# Reading a minibinder's interface with a thioesterase domain

The target, a thioesterase domain-containing protein from Lactobacillaceae: MNLLENLGIEIQSVSPSSTIVSLPVSAKLLQPFGIVHGGINAVLAETAASLGANAALAANQVAVGVDINTHHLAPSTAGCLIATATPLHIGQRMQTWQVRITNQNRLVSTSTVTLIAQNKPHPEPTGEN

The starting 63-residue minibinder: DDDFIRIVIDVLRKDGGGRERVHRVPMEFPKGHNSEAVAYAVAAYLAARYPAKDYLIVIREVN

In silico complex, binder last:
């Protein structure tokens, strides 16, 4: 079970114009004071941006994260975190994405994620089914 | 007339009369882009969250 599966992240939609993921708040996400760890905002943001960035690339490429800058604007204690990633720039080598995170209809975080395109060493997965 | 491929992944509950949808992931990709690899990765992630013992994962291209 990987990090994203352990956290409980749900993928809601994927496209190069908008990618949405969500995360129900649960006890394992909380700091001792009952507030979601700020780092969760960064994990969600990079997840959403990476999905969108990969959707915007050619089939022989993968997006690799280079930088993330995350602002924590308000605390989250309950409900669901919803991250919406939209592109600021999609170039041949570099992409920059903005991710807005809401909790209970309030903006709780913004992030800028920078990714680069790299060629895949293995151009396609195994064919099953 | 657009230049996009649309894929939908549905998660269906097996024992609710066999076809209750509990989650849906719509996806959209420019033609010639990374649709198969990304859709496969999303489906694999869903399979870890929705075990095959209880759920069916259905991938389809839509117009």

The site combines a target strand (E10 to S15), the neighbouring L4, E5 and I9, and a helix end and loop (N54 to A59). The binder pairs its second strand with the target's strand and adds contacts from its first helix and adjoining loops.

All structures and outcomes are computed rather than measured, with each change judged from the predicted interface. Each step mutates the parent sequence, the best design so far. Residues belong to the binder unless marked as the target's.

## Step 1: R19K + H33K + I59Q

Loop residue H33 rests on target A56 and L57 and hydrogen-bonds to the A56 backbone. R19 and I59 make no steady target contact.

Carrying these mutations, the binder is predicted to attach more firmly, and this becomes the parent sequence. K33 touches only target L57, while K19 and Q59 stay off the interface. The contacts do not explain the gain.

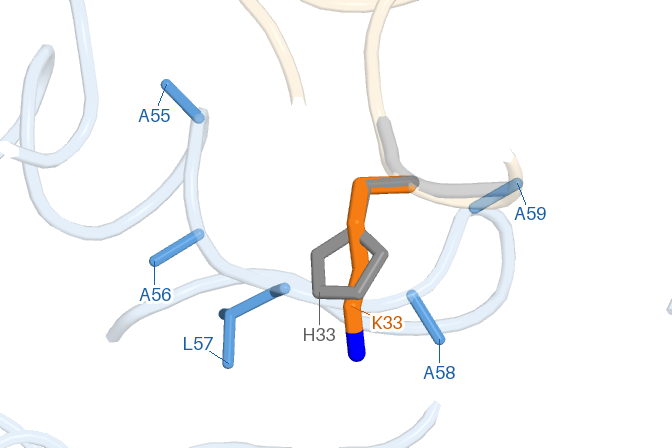
H33K beside target A55 to A59, with the old side chain gray, the new one orange and target residues blue. Here and below, any dashes link polar atoms that lie close in one sampled model; the text counts only contacts that most of the models share.

## Step 2: A37G + A48S

In the helix, A37 grazes target K120 and A48 sits against target E5.

This form is predicted to perform better and becomes the parent sequence. S48 adds a hydrogen bond to target E5, a plausible benefit of a small hydroxyl beside a carboxylate, though G37, now out of contact, may contribute. K33 gains contact with target A56, while N34 loses its hydrogen bonds to the backbone of target N54 and Q61.

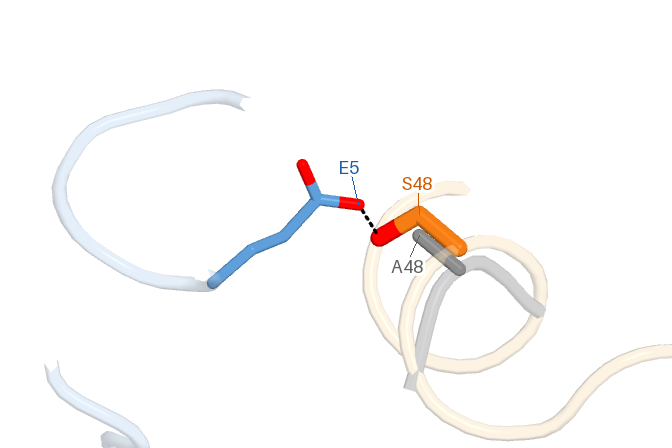
A48S beside target E5.

## Step 3: P26Y + K33V + Y50R

P26 touches target S13 and pairs with the target V14 backbone. K33 lies against target A56 and L57, and Y50 hydrogen-bonds to target E10.

The variant is a far weaker binder in the prediction. No reliable pose emerges, so the damage cannot be traced to one mutation.

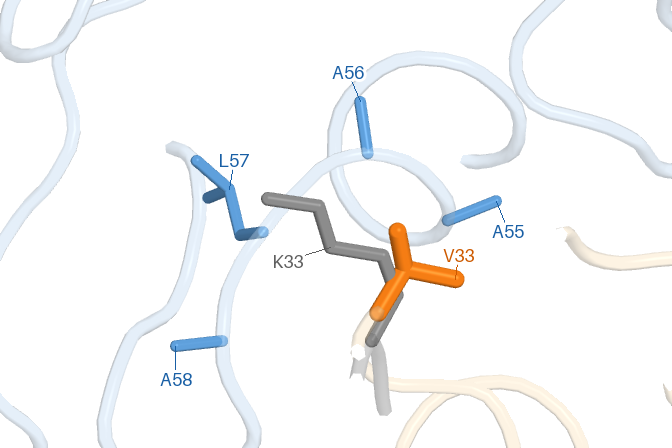
K33V beside target A55 to A58.

## Step 4: M27F + Y45R + Y50H

M27 rests on target V14, and Y50 bonds to target E10. Y45 covers target L4, E5, I9 and I11, hydrogen-bonding to the L4 and I9 backbone.

The computed binding call is a large loss, with the binder's placement uncertain. Putting charged arginine on a largely nonpolar patch is one likely cause.

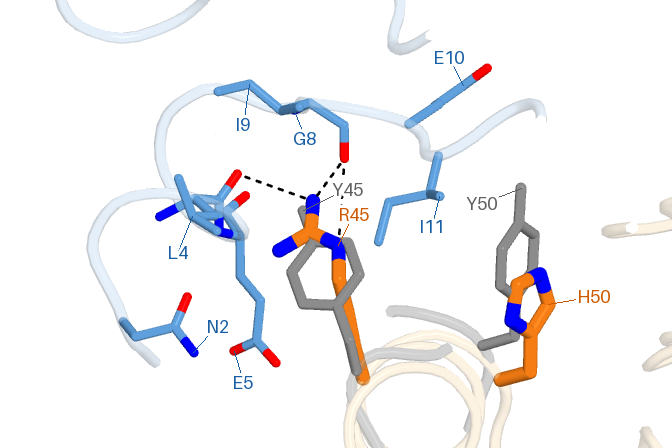
Y45R + Y50H near target L4, E5 and G8 to I11.

## Step 5: E28K + K33A + Y45I

E28 pairs with the target V14 backbone, K33 contacts target A56 and L57, and Y45 spans the patch around target I9.

Here, predicted binding gets worse. K28 keeps the pairing, which needs only backbone atoms, but A33 merely brushes the target. I45 retains only target I11 and has no hydroxyl for hydrogen bonding. New contacts from H23, G32 and Y50 apparently cannot compensate.

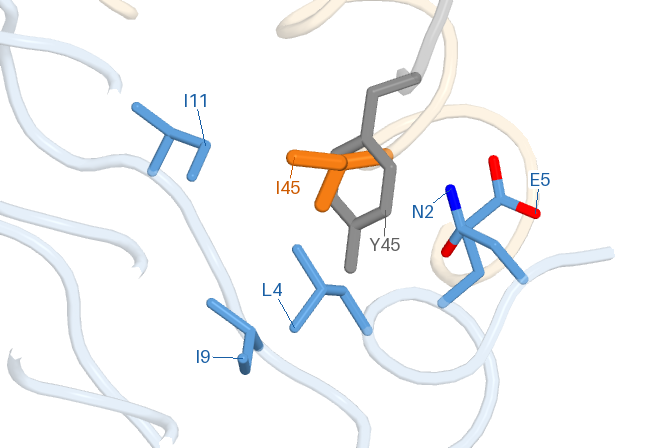
Y45I near target L4, E5, I9 and I11.

## Step 6: L12Y + P26E + S35A

P26 touches target S13 and bonds to target V14. Neither L12 nor S35 has a steady target contact.

This variant likely ties on predicted binding, and the parent sequence stays. E26 trades the S13 contact for a backbone hydrogen bond to target Q12, which proline, lacking an amide hydrogen, cannot donate. Y50 loses its bond to target E10, suggesting that bond is dispensable.

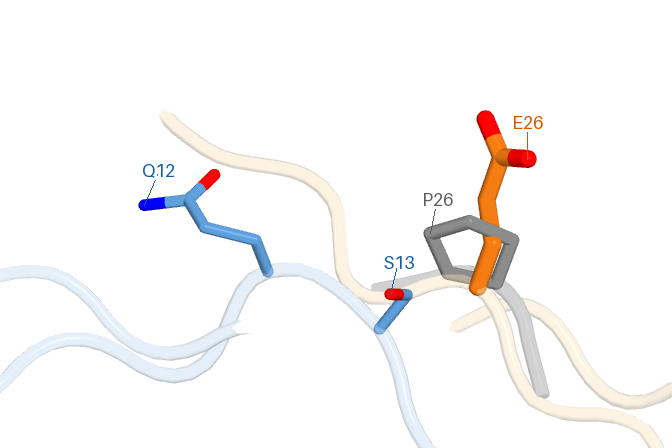
P26E beside target Q12 and S13.

## Step 7: P26N + R49F

P26 lies on the target strand. R49 touches target G8, hydrogen-bonds to the target I9 backbone and forms a salt bridge with target E10.

With these mutations, the binder is expected to attach far less firmly, and it finds no dependable pose. Phenylalanine can supply neither of arginine's polar interactions, a reasonable explanation, although N26 may share the blame.

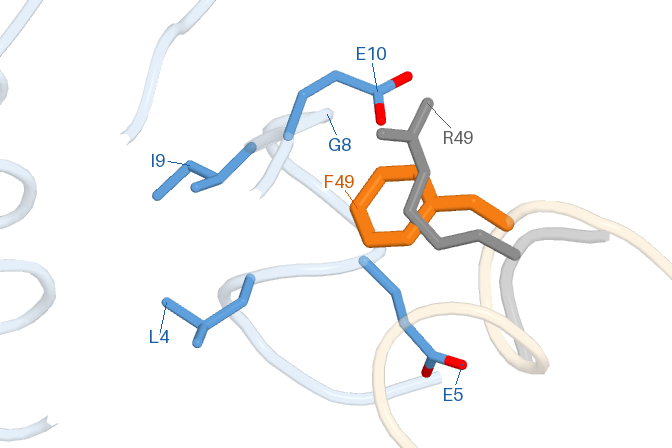
R49F, laid onto the parent's pose, near target L4, E5 and G8 to E10.

## Step 8: P26D + P30K + K33I

P26, P30 and K33 rest on target S13, P16 and the A56/L57 pair, respectively.

This form performs far worse than the parent sequence in the model. D26 pairs with the target backbone as E26 did, but K30 leaves target P16 and I33 only skims the target. Lost packing at this end of the site may be responsible.

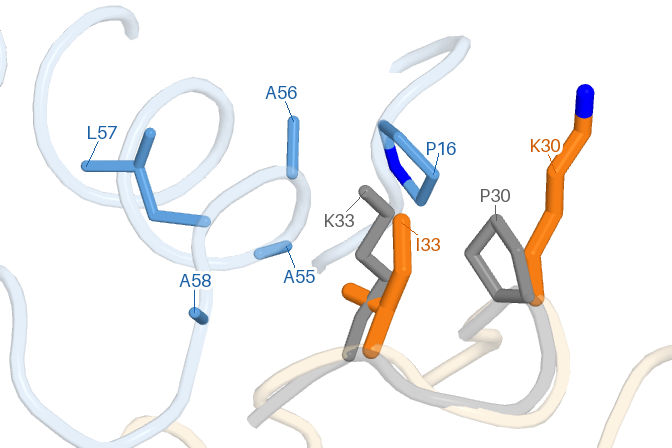
K33I + P30K near target P16 and A55 to A58.

## Step 9: F29Q + K33P

F29 sits on target A55, with K33 nearby on target A56 and L57.

The variant is a weaker binder by prediction. Q29 hardly reaches target A55, and P33 only grazes target A59. Despite new contacts elsewhere, P30 leaves target P16 and N34 loses its backbone bond to target L57. Proline may distort the loop, while polar glutamine probably suits alanine's methyl group poorly.

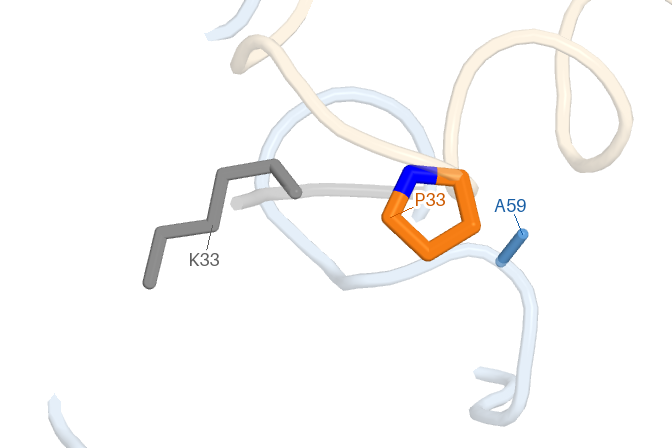
K33P near target A59, with the old binder laid onto the new pose.

## Step 10: P26V + F29Y + Y45R

P26 contacts target S13 and V14, F29 contacts target A55, and Y45 covers target L4, E5, I9 and I11.

The predicted call is a heavy loss, without a trustworthy pose. Step 4 also included Y45R and ended this way, which casts suspicion on it without isolating it.

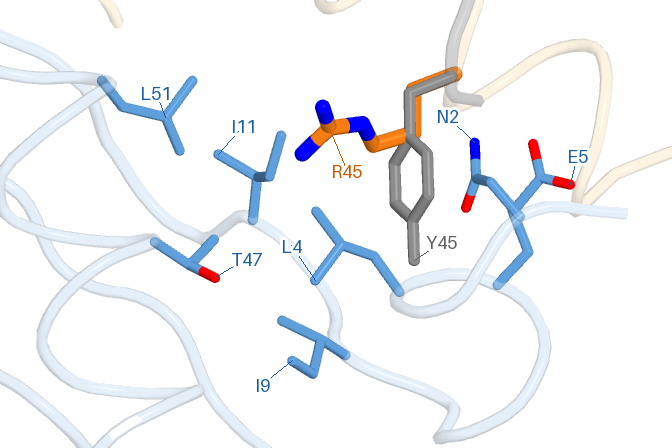
Y45R near target L4, E5, I9, I11 and L51.

## Step 11: G32Q + K33E

In the loop, G32 brushes target A58 and K33 rests on target A56 and L57.

Modelled binding gets worse. Q32 has no steady contact, E33 barely reaches target A59, and N34 loses its hold on target L57 and A58. The loop may need glycine's flexibility, lysine's long aliphatic stem, or both.

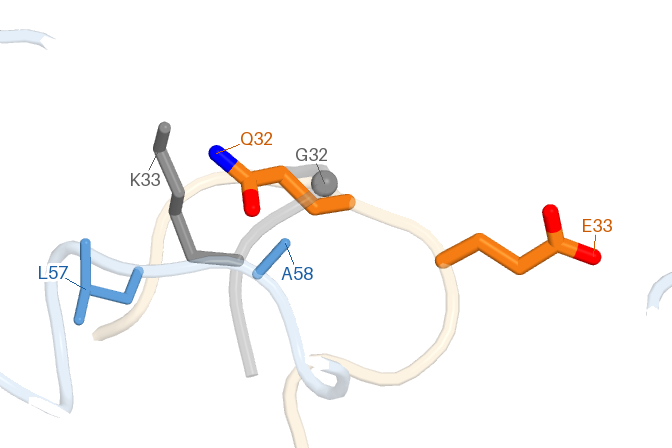
K33E + G32Q near target L57 and A58, with the old binder laid onto the new pose.

## Step 12: H23W + F29M

H23 hydrogen-bonds to the target I11 backbone, and F29 touches target A55.

The pair likely loses on predicted binding, by a wide margin. W23 keeps the bond and adds contact with target E10 and Q12, while M29 still touches target A55. K33 slips off target A56 and Y50 releases target E10, but these shifts hardly explain so large a drop.

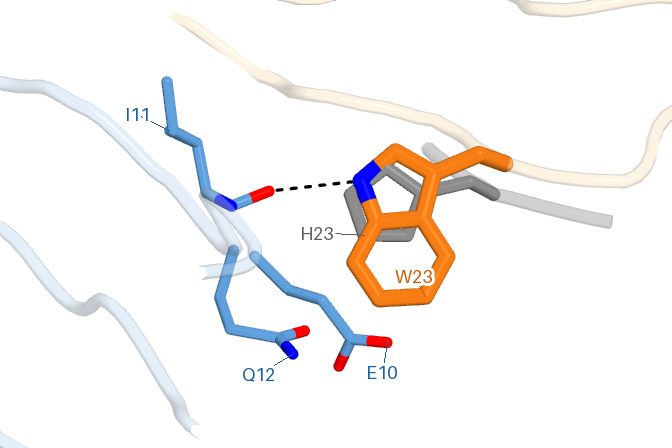
H23W beside target E10, I11 and Q12.

## Step 13: V38T + S48R

V38 sits against target N54, and S48 hydrogen-bonds to target E5.

So mutated, the binder is predicted to hold less firmly. R48 forms a salt bridge with target E5, but T38 only brushes the target, K33 leaves target L57, and R49 loses its bond to target I9. The salt bridge seems insufficient to offset these losses.

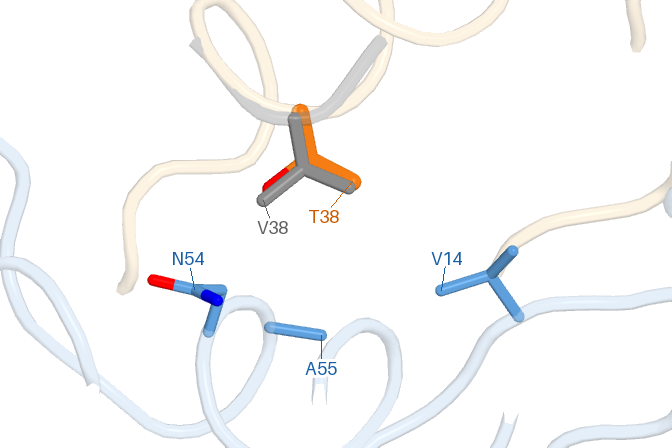
V38T near target V14, N54 and A55.

## Step 14: P26N + M27F + P30V

These strand residues rest on target S13, V14 and P16, respectively.

This form is computed to perform far worse. N26 pairs with the backbone of target Q12 and V14, and F27 keeps the V14 contact, but V30 scarcely touches target P16. As in step 8, losing proline-on-proline packing may matter.

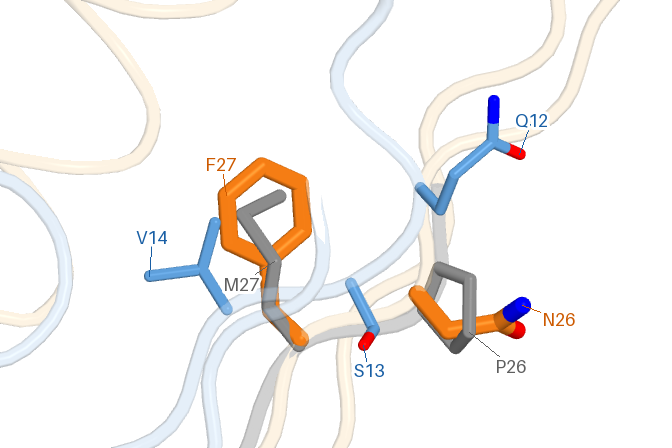
P26N + M27F beside target Q12, S13 and V14.

## Step 15: V42S + Y45W + R49L

Along the helix, V42 and Y45 share target I11, while R49 forms the salt bridge with target E10.

The variant is predicted to be a much weaker binder, with no convincing pose. It removes a nonpolar contact, tyrosine's hydroxyl and a complementary charge together, and any of these could matter.

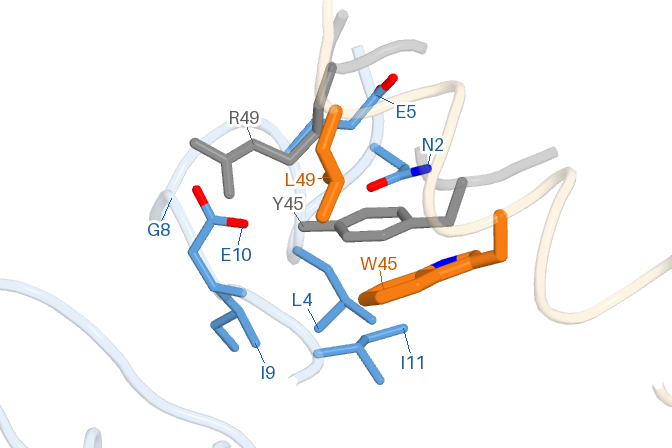
Y45W + R49L, laid onto the parent's pose, near target L4, E5 and G8 to I11.

## Step 16: H23K + K33L + Y45A

H23 bonds to the target I11 backbone, K33 touches target A56 and L57, and Y45 fills the patch around target I9.

The modelled call is a large loss. K23 keeps its bond and adds polar contacts with target E10 and Q12, and L33 preserves lysine's contacts. A45, however, barely reaches target I11, making the missing tyrosine the likeliest cause.

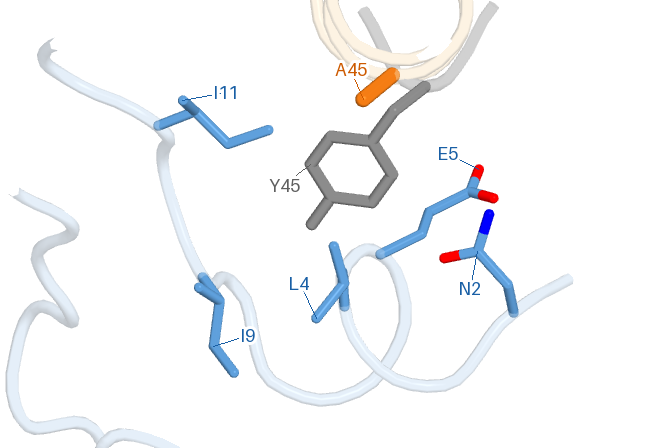
Y45A near target L4, E5, I9 and I11.

## The resulting design

The best design comes from step 2 and carries R19K + H33K + A37G + A48S + I59Q. Its interface is confidently modelled, and it is predicted to bind better than the start.

Final sequence: DDDFIRIVIDVLRKDGGGKERVHRVPMEFPKGKNSEGVAYAVAAYLASRYPAKDYLIVQREVN

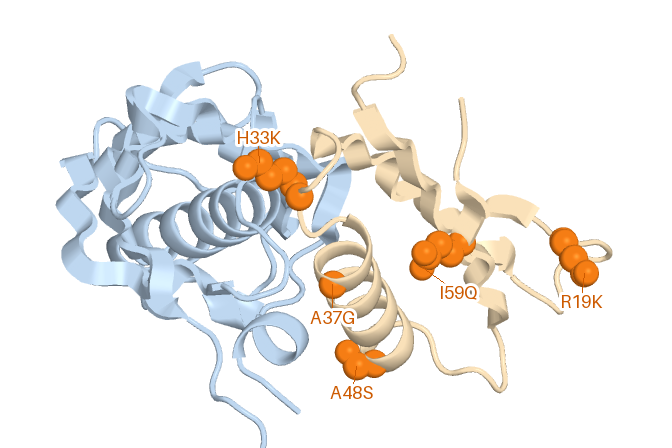
The final complex, with the target pale blue, the binder pale orange and the changed side chains as orange spheres.

## What this target wants

Because mutations always came in groups, these preferences are inferences. The predictions favor tyrosine at 45, its ring covering target L4, I9 and I11 and its hydroxyl available to the target backbone. Around it, they favor nonpolar V42 on target I11, positively charged R49 at target E10, and small, polar S48 at target E5.

Along the strand, they favor backbone pairing with target V14, flanked by nonpolar M27, F29 and P30 on target V14, A55 and P16. Position 26 can accept glutamate, at least in the combination tried. In the loop, they favor K33 against target A56 and L57, with N34 bonded to the L57 backbone.

The predictions argue against replacing Y45, removing the charge at 49, or disturbing P30 and the following loop. They also caution against trading established packing for extra salt bridges, since variants that gained them still fared worse.